The target is an ankyrin repeat protein from Meloidogyne incognita, possibly a single domain of it: MDIFMASSIGNYALVEEYILNNNELVNYKNKKGWTPIMYSAQSGNMDVCKLLLDNGANPELTNDVGKNANDLAVYWGHPPFN

The starting binder is a nanobody, numbered sequentially along its chain rather than by an antibody scheme: QVQLVESGGGLVQAGGSLRLSCAASGFTFSIYALRWYRQAPGKEREWVAAIKFSSGRTYYADSVKGRFTISRDNAKNTVYLQMNSLKPEDTAVYYCNVIERLGPRSRRNYWGQGTQVTVSA

Computed backbone of the complex, before any changes:
Amino acid sequence: MDIFMASSIGNYALVEEYILNNNELVNYKNKKGWTPIMYSAQSGNMDVCKLLLDNGANPELTNDVGKNANDLAVYWGHPPFN
Amino acid sequence: QVQLVESGGGLVQAGGSLRLSCAASGFTFSIYALRWYRQAPGKEREWVAAIKFSSGRTYYADSVKGRFTISRDNAKNTVYLQMNSLKPEDTAVYYCNVIERLGPRSRRNYWGQGTQVTVSA
Repeated sequence: MDIFMASSIGNYALVEEYILNNNELVNYKNKKGWTPIMYSAQSGNMDVCKLLLDNGANPELTNDVGKNANDLAVYWGHPPFN
Repeated sequence: QVQLVESGGGLVQAGGSLRLSCAASGFTFSIYALRWYRQAPGKEREWVAAIKFSSGRTYYADSVKGRFTISRDNAKNTVYLQMNSLKPEDTAVYYCNVIERLGPRSRRNYWGQGTQVTVSA
């Protein structure tokens, strides 16, 4: 389990523990250029999105196909946020 | 009323030490964690250290590991940042941040006004 998977499944407590342990993770990009907030936005876990934003997540970062967190939320049928 | 009182900043020569304090009071709900951040002129605010109140567990950014120690006074909501082996790169305004736990999936963050730390070569 990593912060990307925890964000994707909406595990608020685990995402918070990862960020507490190392806040630099909040904007880390994986091999596909995804940040944690992109996963929580895609899955519609808005409380995790807020948690990440409150801890310095930049929702304007884009993955390797040029999509940011709001793009992913809207594409998967969730309201935009931020 | 929520109060965050930071103190202990100042001017120090490289290799020296300072101890910062953050006294936190007036919260309605439990404090989840207290963190230190810093911001140098023209740079983004960066995380430095954290302490989780329930466990007392501490966490550090790589740039300060082994030099800085975060600790808590068990009798109060006061947290310290002991800064040893200071370098000019540590020069910044240091901010206290407190996380209040409002519920299982709900938090609120509070920020202090900051205290200046200046490390001369």

The site is largely helical, with the target's acidic E16, E17, E24, D47 and D54 mixed among nonpolar L20, aromatic Y12 and several asparagines. From the binder's CDR1, Y32 rests on E16 and L20, and R35 hydrogen-bonds to N55. From CDR2, K52 pairs with E17, and both K52 and Y59 lie against L20. From CDR3, R105 and R107 form salt bridges with D47 and E16 respectively. The framework places W47 against the target's N23.

All structures here, and the effect of every edit, are computed predictions rather than measurements. Each mutant is made from the working design, the best so far, and compared with it.

The first edit is I to Y at position 99, a CDR3 residue with no steady target contact. The mutant scores below the starting design and is dropped. It has no reliable modelled pose, so poor accommodation of the larger ring is only a guess.

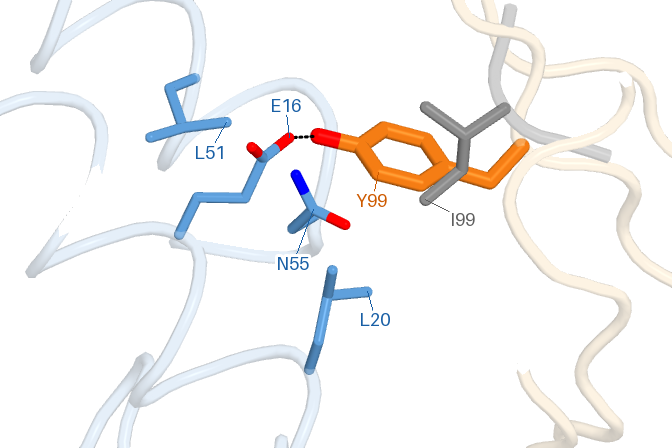
I to Y at position 99 with the target's E16, L20, L51 and N55, showing the old side chain in gray, the new in orange and target residues in blue. The close-ups each come from a single predicted structure, whose polar contacts are dashed; the description keeps to bonds found in a majority of the models.

Next comes Y to F at position 59 in CDR2, where the tyrosine lies against the target's L20 and N21. This mutant scores above the starting design and becomes the working design. Phenylalanine keeps both contacts, suggesting that the ring does the work and that the hydroxyl, which is costly to shield from water without a partner, is dispensable.

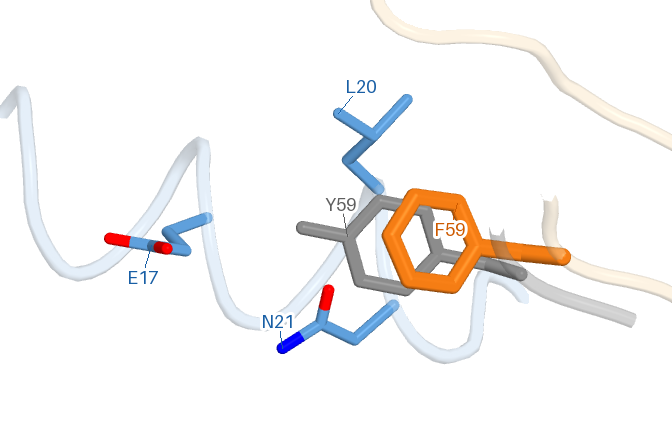
Y to F at position 59, with the target's E17, L20 and N21.

With F59 in place, I to Y at position 99 is tried again, the isoleucine now grazing the target's E16 and N55. The mutant scores far below the working design. No dependable pose emerges, leaving the cause uncertain.

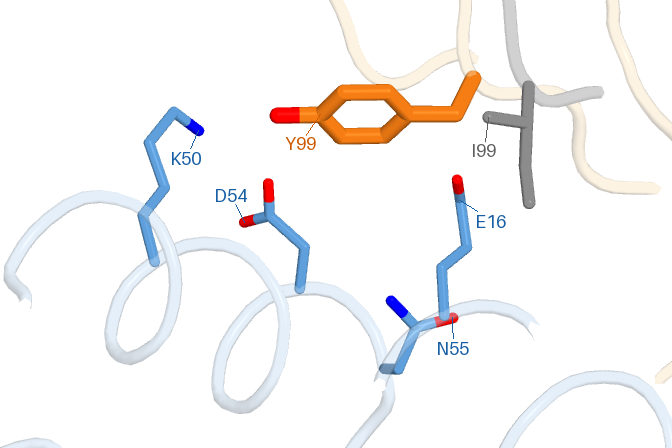
I to Y at position 99, laid onto the earlier design's pose, with the target's E16, K50, D54 and N55.

In CDR3, R to H at position 107 replaces an arginine that leans on the target's Y12 and pairs with E16. The result scores below the working design. Histidine hydrogen-bonds to Y12 and touches L51, while the binder's R101 takes over the salt bridge to E16. This rearrangement apparently cannot make up for the arginine, which stays.

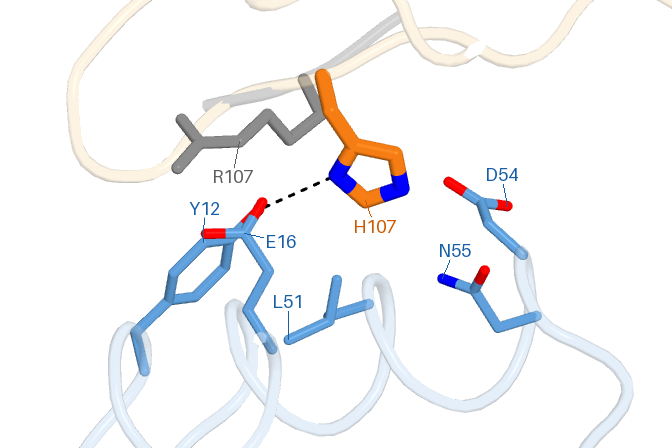
R to H at position 107, with the target's Y12, E16, L51, D54 and N55.

Further along CDR3, N to Q at position 109 lengthens a side chain that only brushes the target's D54. It scores above the working design and is carried forward with F59. Glutamine hydrogen-bonds to the backbone of D54 and to N55, probably because its extra methylene brings the amide within reach.

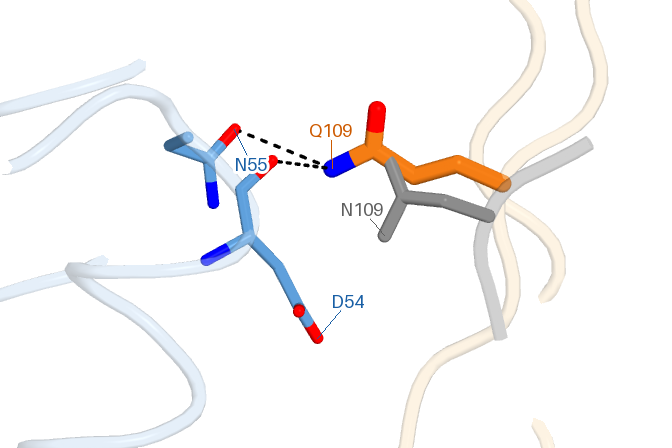
N to Q at position 109, with the target's D54 and N55.

The edit A to R at position 33 alters a CDR1 residue in slight contact with the target's L20. This mutant scores far below the working design and cannot be placed with confidence. A long, charged side chain may fit poorly beside the leucine.

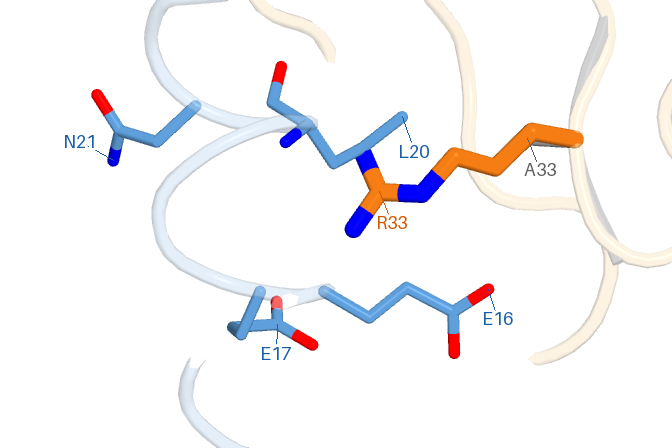
A to R at position 33, laid onto the earlier design's pose, with the target's E16, E17, L20 and N21.

The binder's R105 lies against the target's Y12 and forms a salt bridge with D47. With R to T at position 105, the mutant scores far below the working design. Its pose is uncertain, but short, neutral threonine presumably lacks both the reach and the charge to pair with D47.

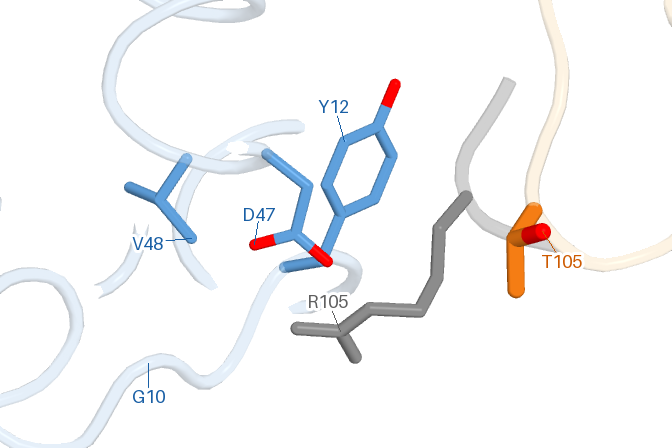
R to T at position 105, laid onto the earlier design's pose, with the target's G10, Y12, D47 and V48.

In CDR2, K to G at position 52 removes a side chain that pairs with the target's E17 and rests on L20. It scores far below the working design, without a trustworthy pose. Glycine gives up charge and nonpolar surface while loosening the backbone, and any of these could contribute.

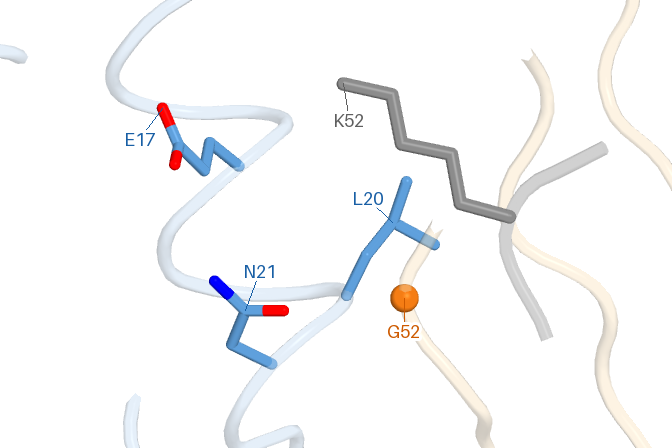
K to G at position 52, with the target's E17, L20 and N21.

The edit Y to R at position 32 replaces a CDR1 ring that covers the target's E16 and L20 and hydrogen-bonds to E17. The mutant scores far below the working design, and its placement is unresolved. Despite the nearby glutamates, this position may need a nonpolar partner for L20 more than a positive charge.

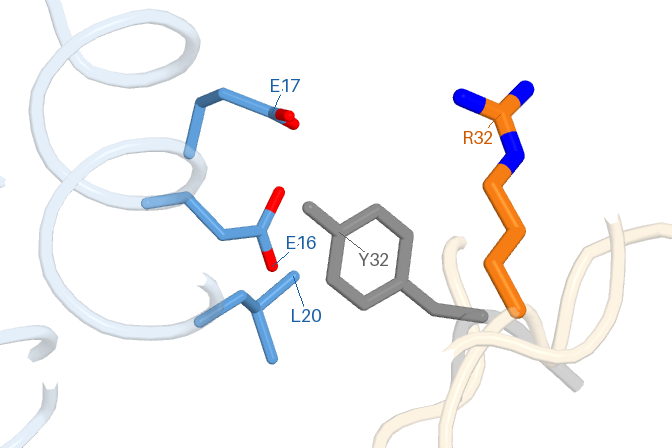
Y to R at position 32, with the target's E16, E17 and L20.

Back in CDR3, R to Y at position 107 exchanges the arginine that contacts the target's Y12 and E16 for an aromatic residue. This scores far below the working design and yields no reliable pose. Tyrosine cannot form the salt bridge, which may be part of the cost.

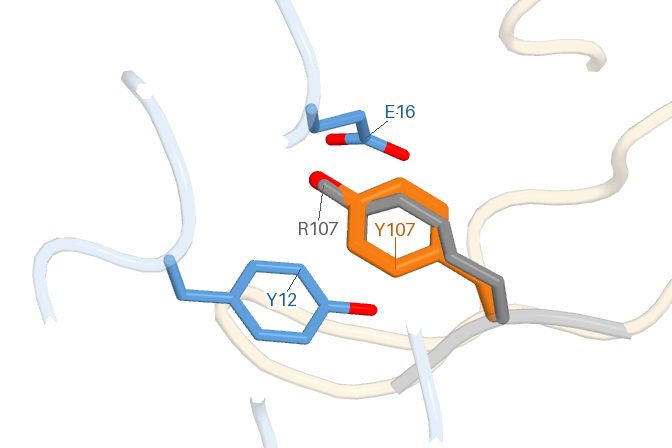
R to Y at position 107, laid onto the earlier design's pose, with the target's Y12 and E16.

With F to L at position 59, an aliphatic side chain replaces the ring on the target's L20 and N21. The mutant scores far below the working design. Leucine keeps both contacts and the binder's R57 gains a hydrogen bond to N21, but W47 loses touch with the target's N22 and Q109 loses its bond to N55. The flat ring may help seat the wider interface.

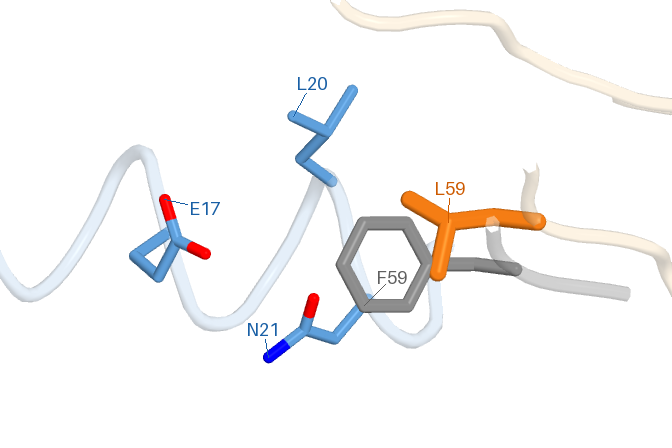
F to L at position 59, with the target's E17, L20 and N21.

The edit R to G at position 105 strips away the side chain that meets the target's Y12 and D47. It scores far below the working design, with no settled pose. Together with threonine, this suggests that the arginine's length and charge matter.

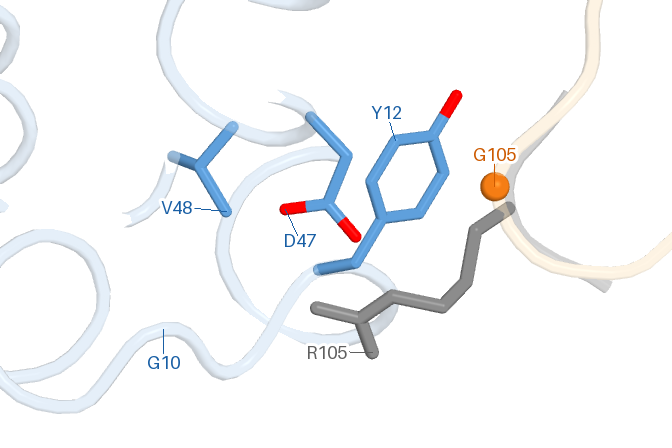
R to G at position 105, laid onto the earlier design's pose, with the target's G10, Y12, D47 and V48.

The binder's R35 now hydrogen-bonds to the target's N23 and N55. Given R to N at position 35, the mutant scores far below the working design and has no convincing pose. Asparagine can also donate hydrogen bonds, but is probably too short to span these partners.

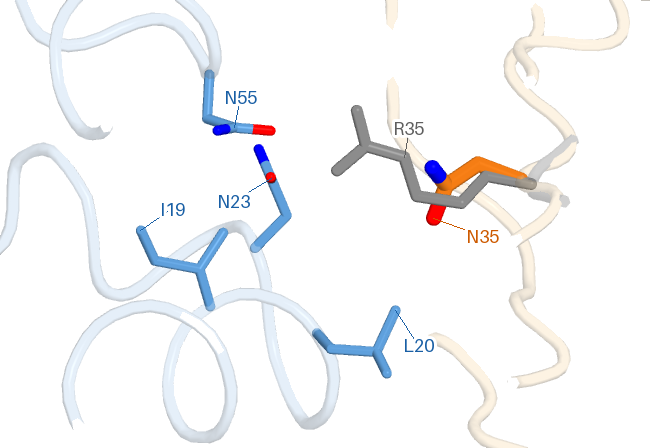
R to N at position 35, laid onto the earlier design's pose, with the target's I19, L20, N23 and N55.

The edit R to K at position 107 keeps a positive charge on the residue facing the target's Y12 and E16. This mutant scores far below the working design and cannot be confidently positioned. Charge alone seems insufficient: arginine's flat guanidinium group offers hydrogen-bonding and stacking geometry that lysine lacks.

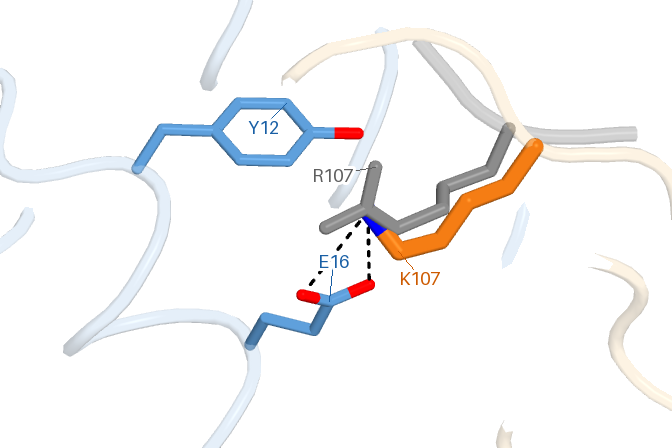
R to K at position 107, with the target's Y12 and E16.

R to H at position 107 is then revisited with Q109 present, again replacing the arginine on the target's Y12 and E16. It scores below the working design. Histidine now hydrogen-bonds to E16, and the binder's A33 settles against L20. A flat, nitrogen-bearing group may partly imitate arginine, which would explain why histidine costs less than lysine or tyrosine.

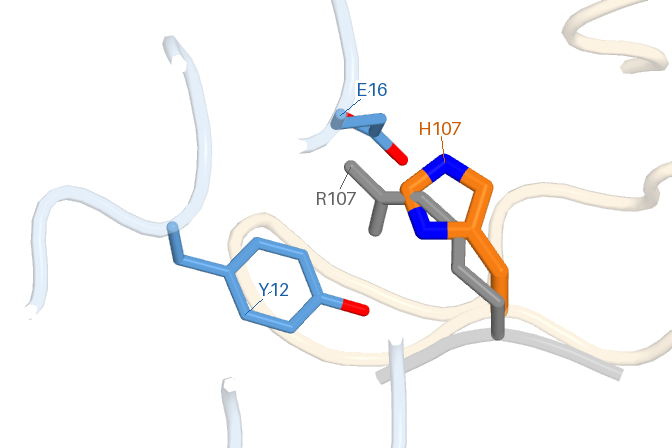
R to H at position 107, with the target's Y12 and E16.

In CDR1, Y to L at position 32 replaces the ring that touches the target's E16, E17 and L20. The mutant scores above the working design, so L32 joins F59 and Q109. Leucine contacts only L20. Elsewhere, W47 reaches the target's E24, K52 hydrogen-bonds to N21, and F59 leaves L20. A compact nonpolar side chain seems to suit this spot, although the gain may come from the surrounding adjustments.

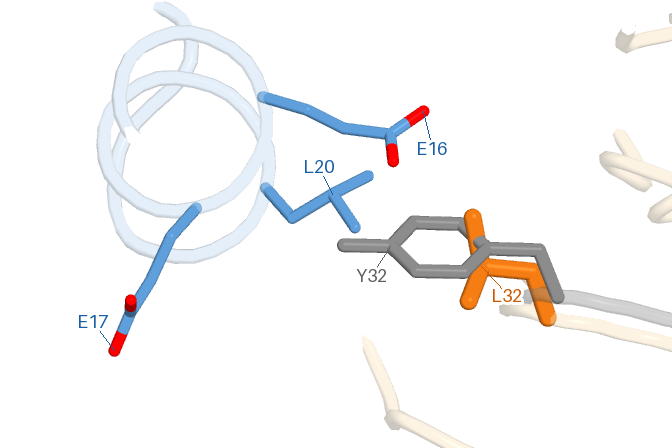
Y to L at position 32, with the target's E16, E17 and L20.

On this background, I to Y at position 99 replaces an isoleucine that skims the target's L20 and N55. It scores below the working design. Tyrosine lies against E16 and L20 and hydrogen-bonds to E16, so these added contacts do not explain the loss.

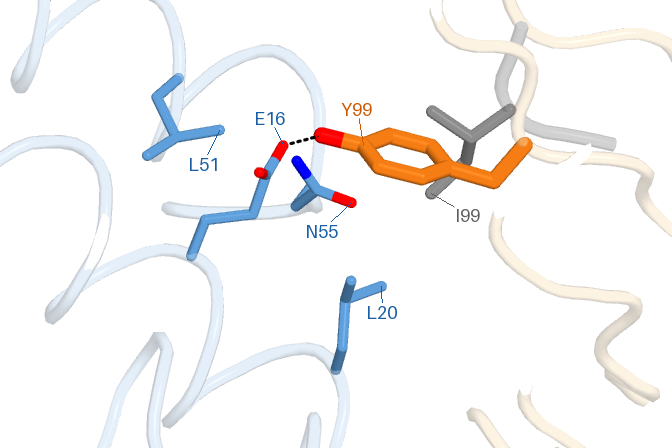
I to Y at position 99, with the target's E16, L20, L51 and N55.

The edit F to Q at position 59 puts an amide in place of the ring resting on the target's N21. This mutant scores below the working design. Glutamine still touches N21 and the binder's R35 gains a hydrogen bond to N23, but W47 loses contact with E24. As with leucine, removing the ring appears to unsettle W47.

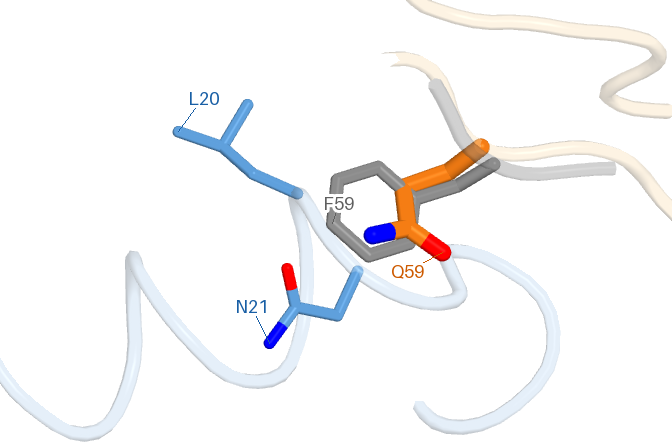
F to Q at position 59, with the target's L20 and N21.

The best design overall carries L32, F59 and Q109, scores far above the start and has a confidently predicted interface: QVQLVESGGGLVQAGGSLRLSCAASGFTFSILALRWYRQAPGKEREWVAAIKFSSGRTFYADSVKGRFTISRDNAKNTVYLQMNSLKPEDTAVYYCNVIERLGPRSRRQYWGQGTQVTVSA

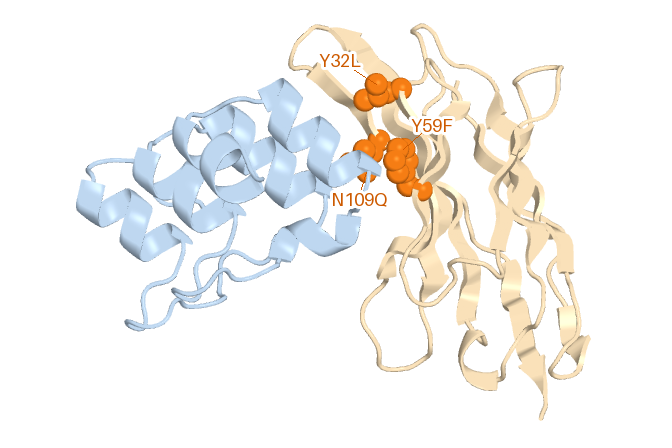
The whole final complex, with the target in pale blue, the binder in pale orange and side chains that differ from the start as orange spheres.

For this target, the predictions favor binder arginines at 105, against Y12 and D47; at 107, paired with E16; and at 35, reaching N55. They favor leucine at 32 against the target's L20, lysine at 52 beside L20 and N21, phenylalanine at 59 on N21, and glutamine at 109 for the D54 backbone and N55. The framework's Y37 and W47 add contacts around the target's N23, though neither is tested, nor is the binder's D62, whose charge sits close to the like charge of E24.

The predictions disfavor shortening the basic side chains, substituting even lysine at 107, removing the ring at 59 and placing tyrosine at 99. Arginine at 32 or 33 is also disfavored: this acidic surface appears to reward positive charge only where it is precisely placed, and to prefer nonpolar contact at L20.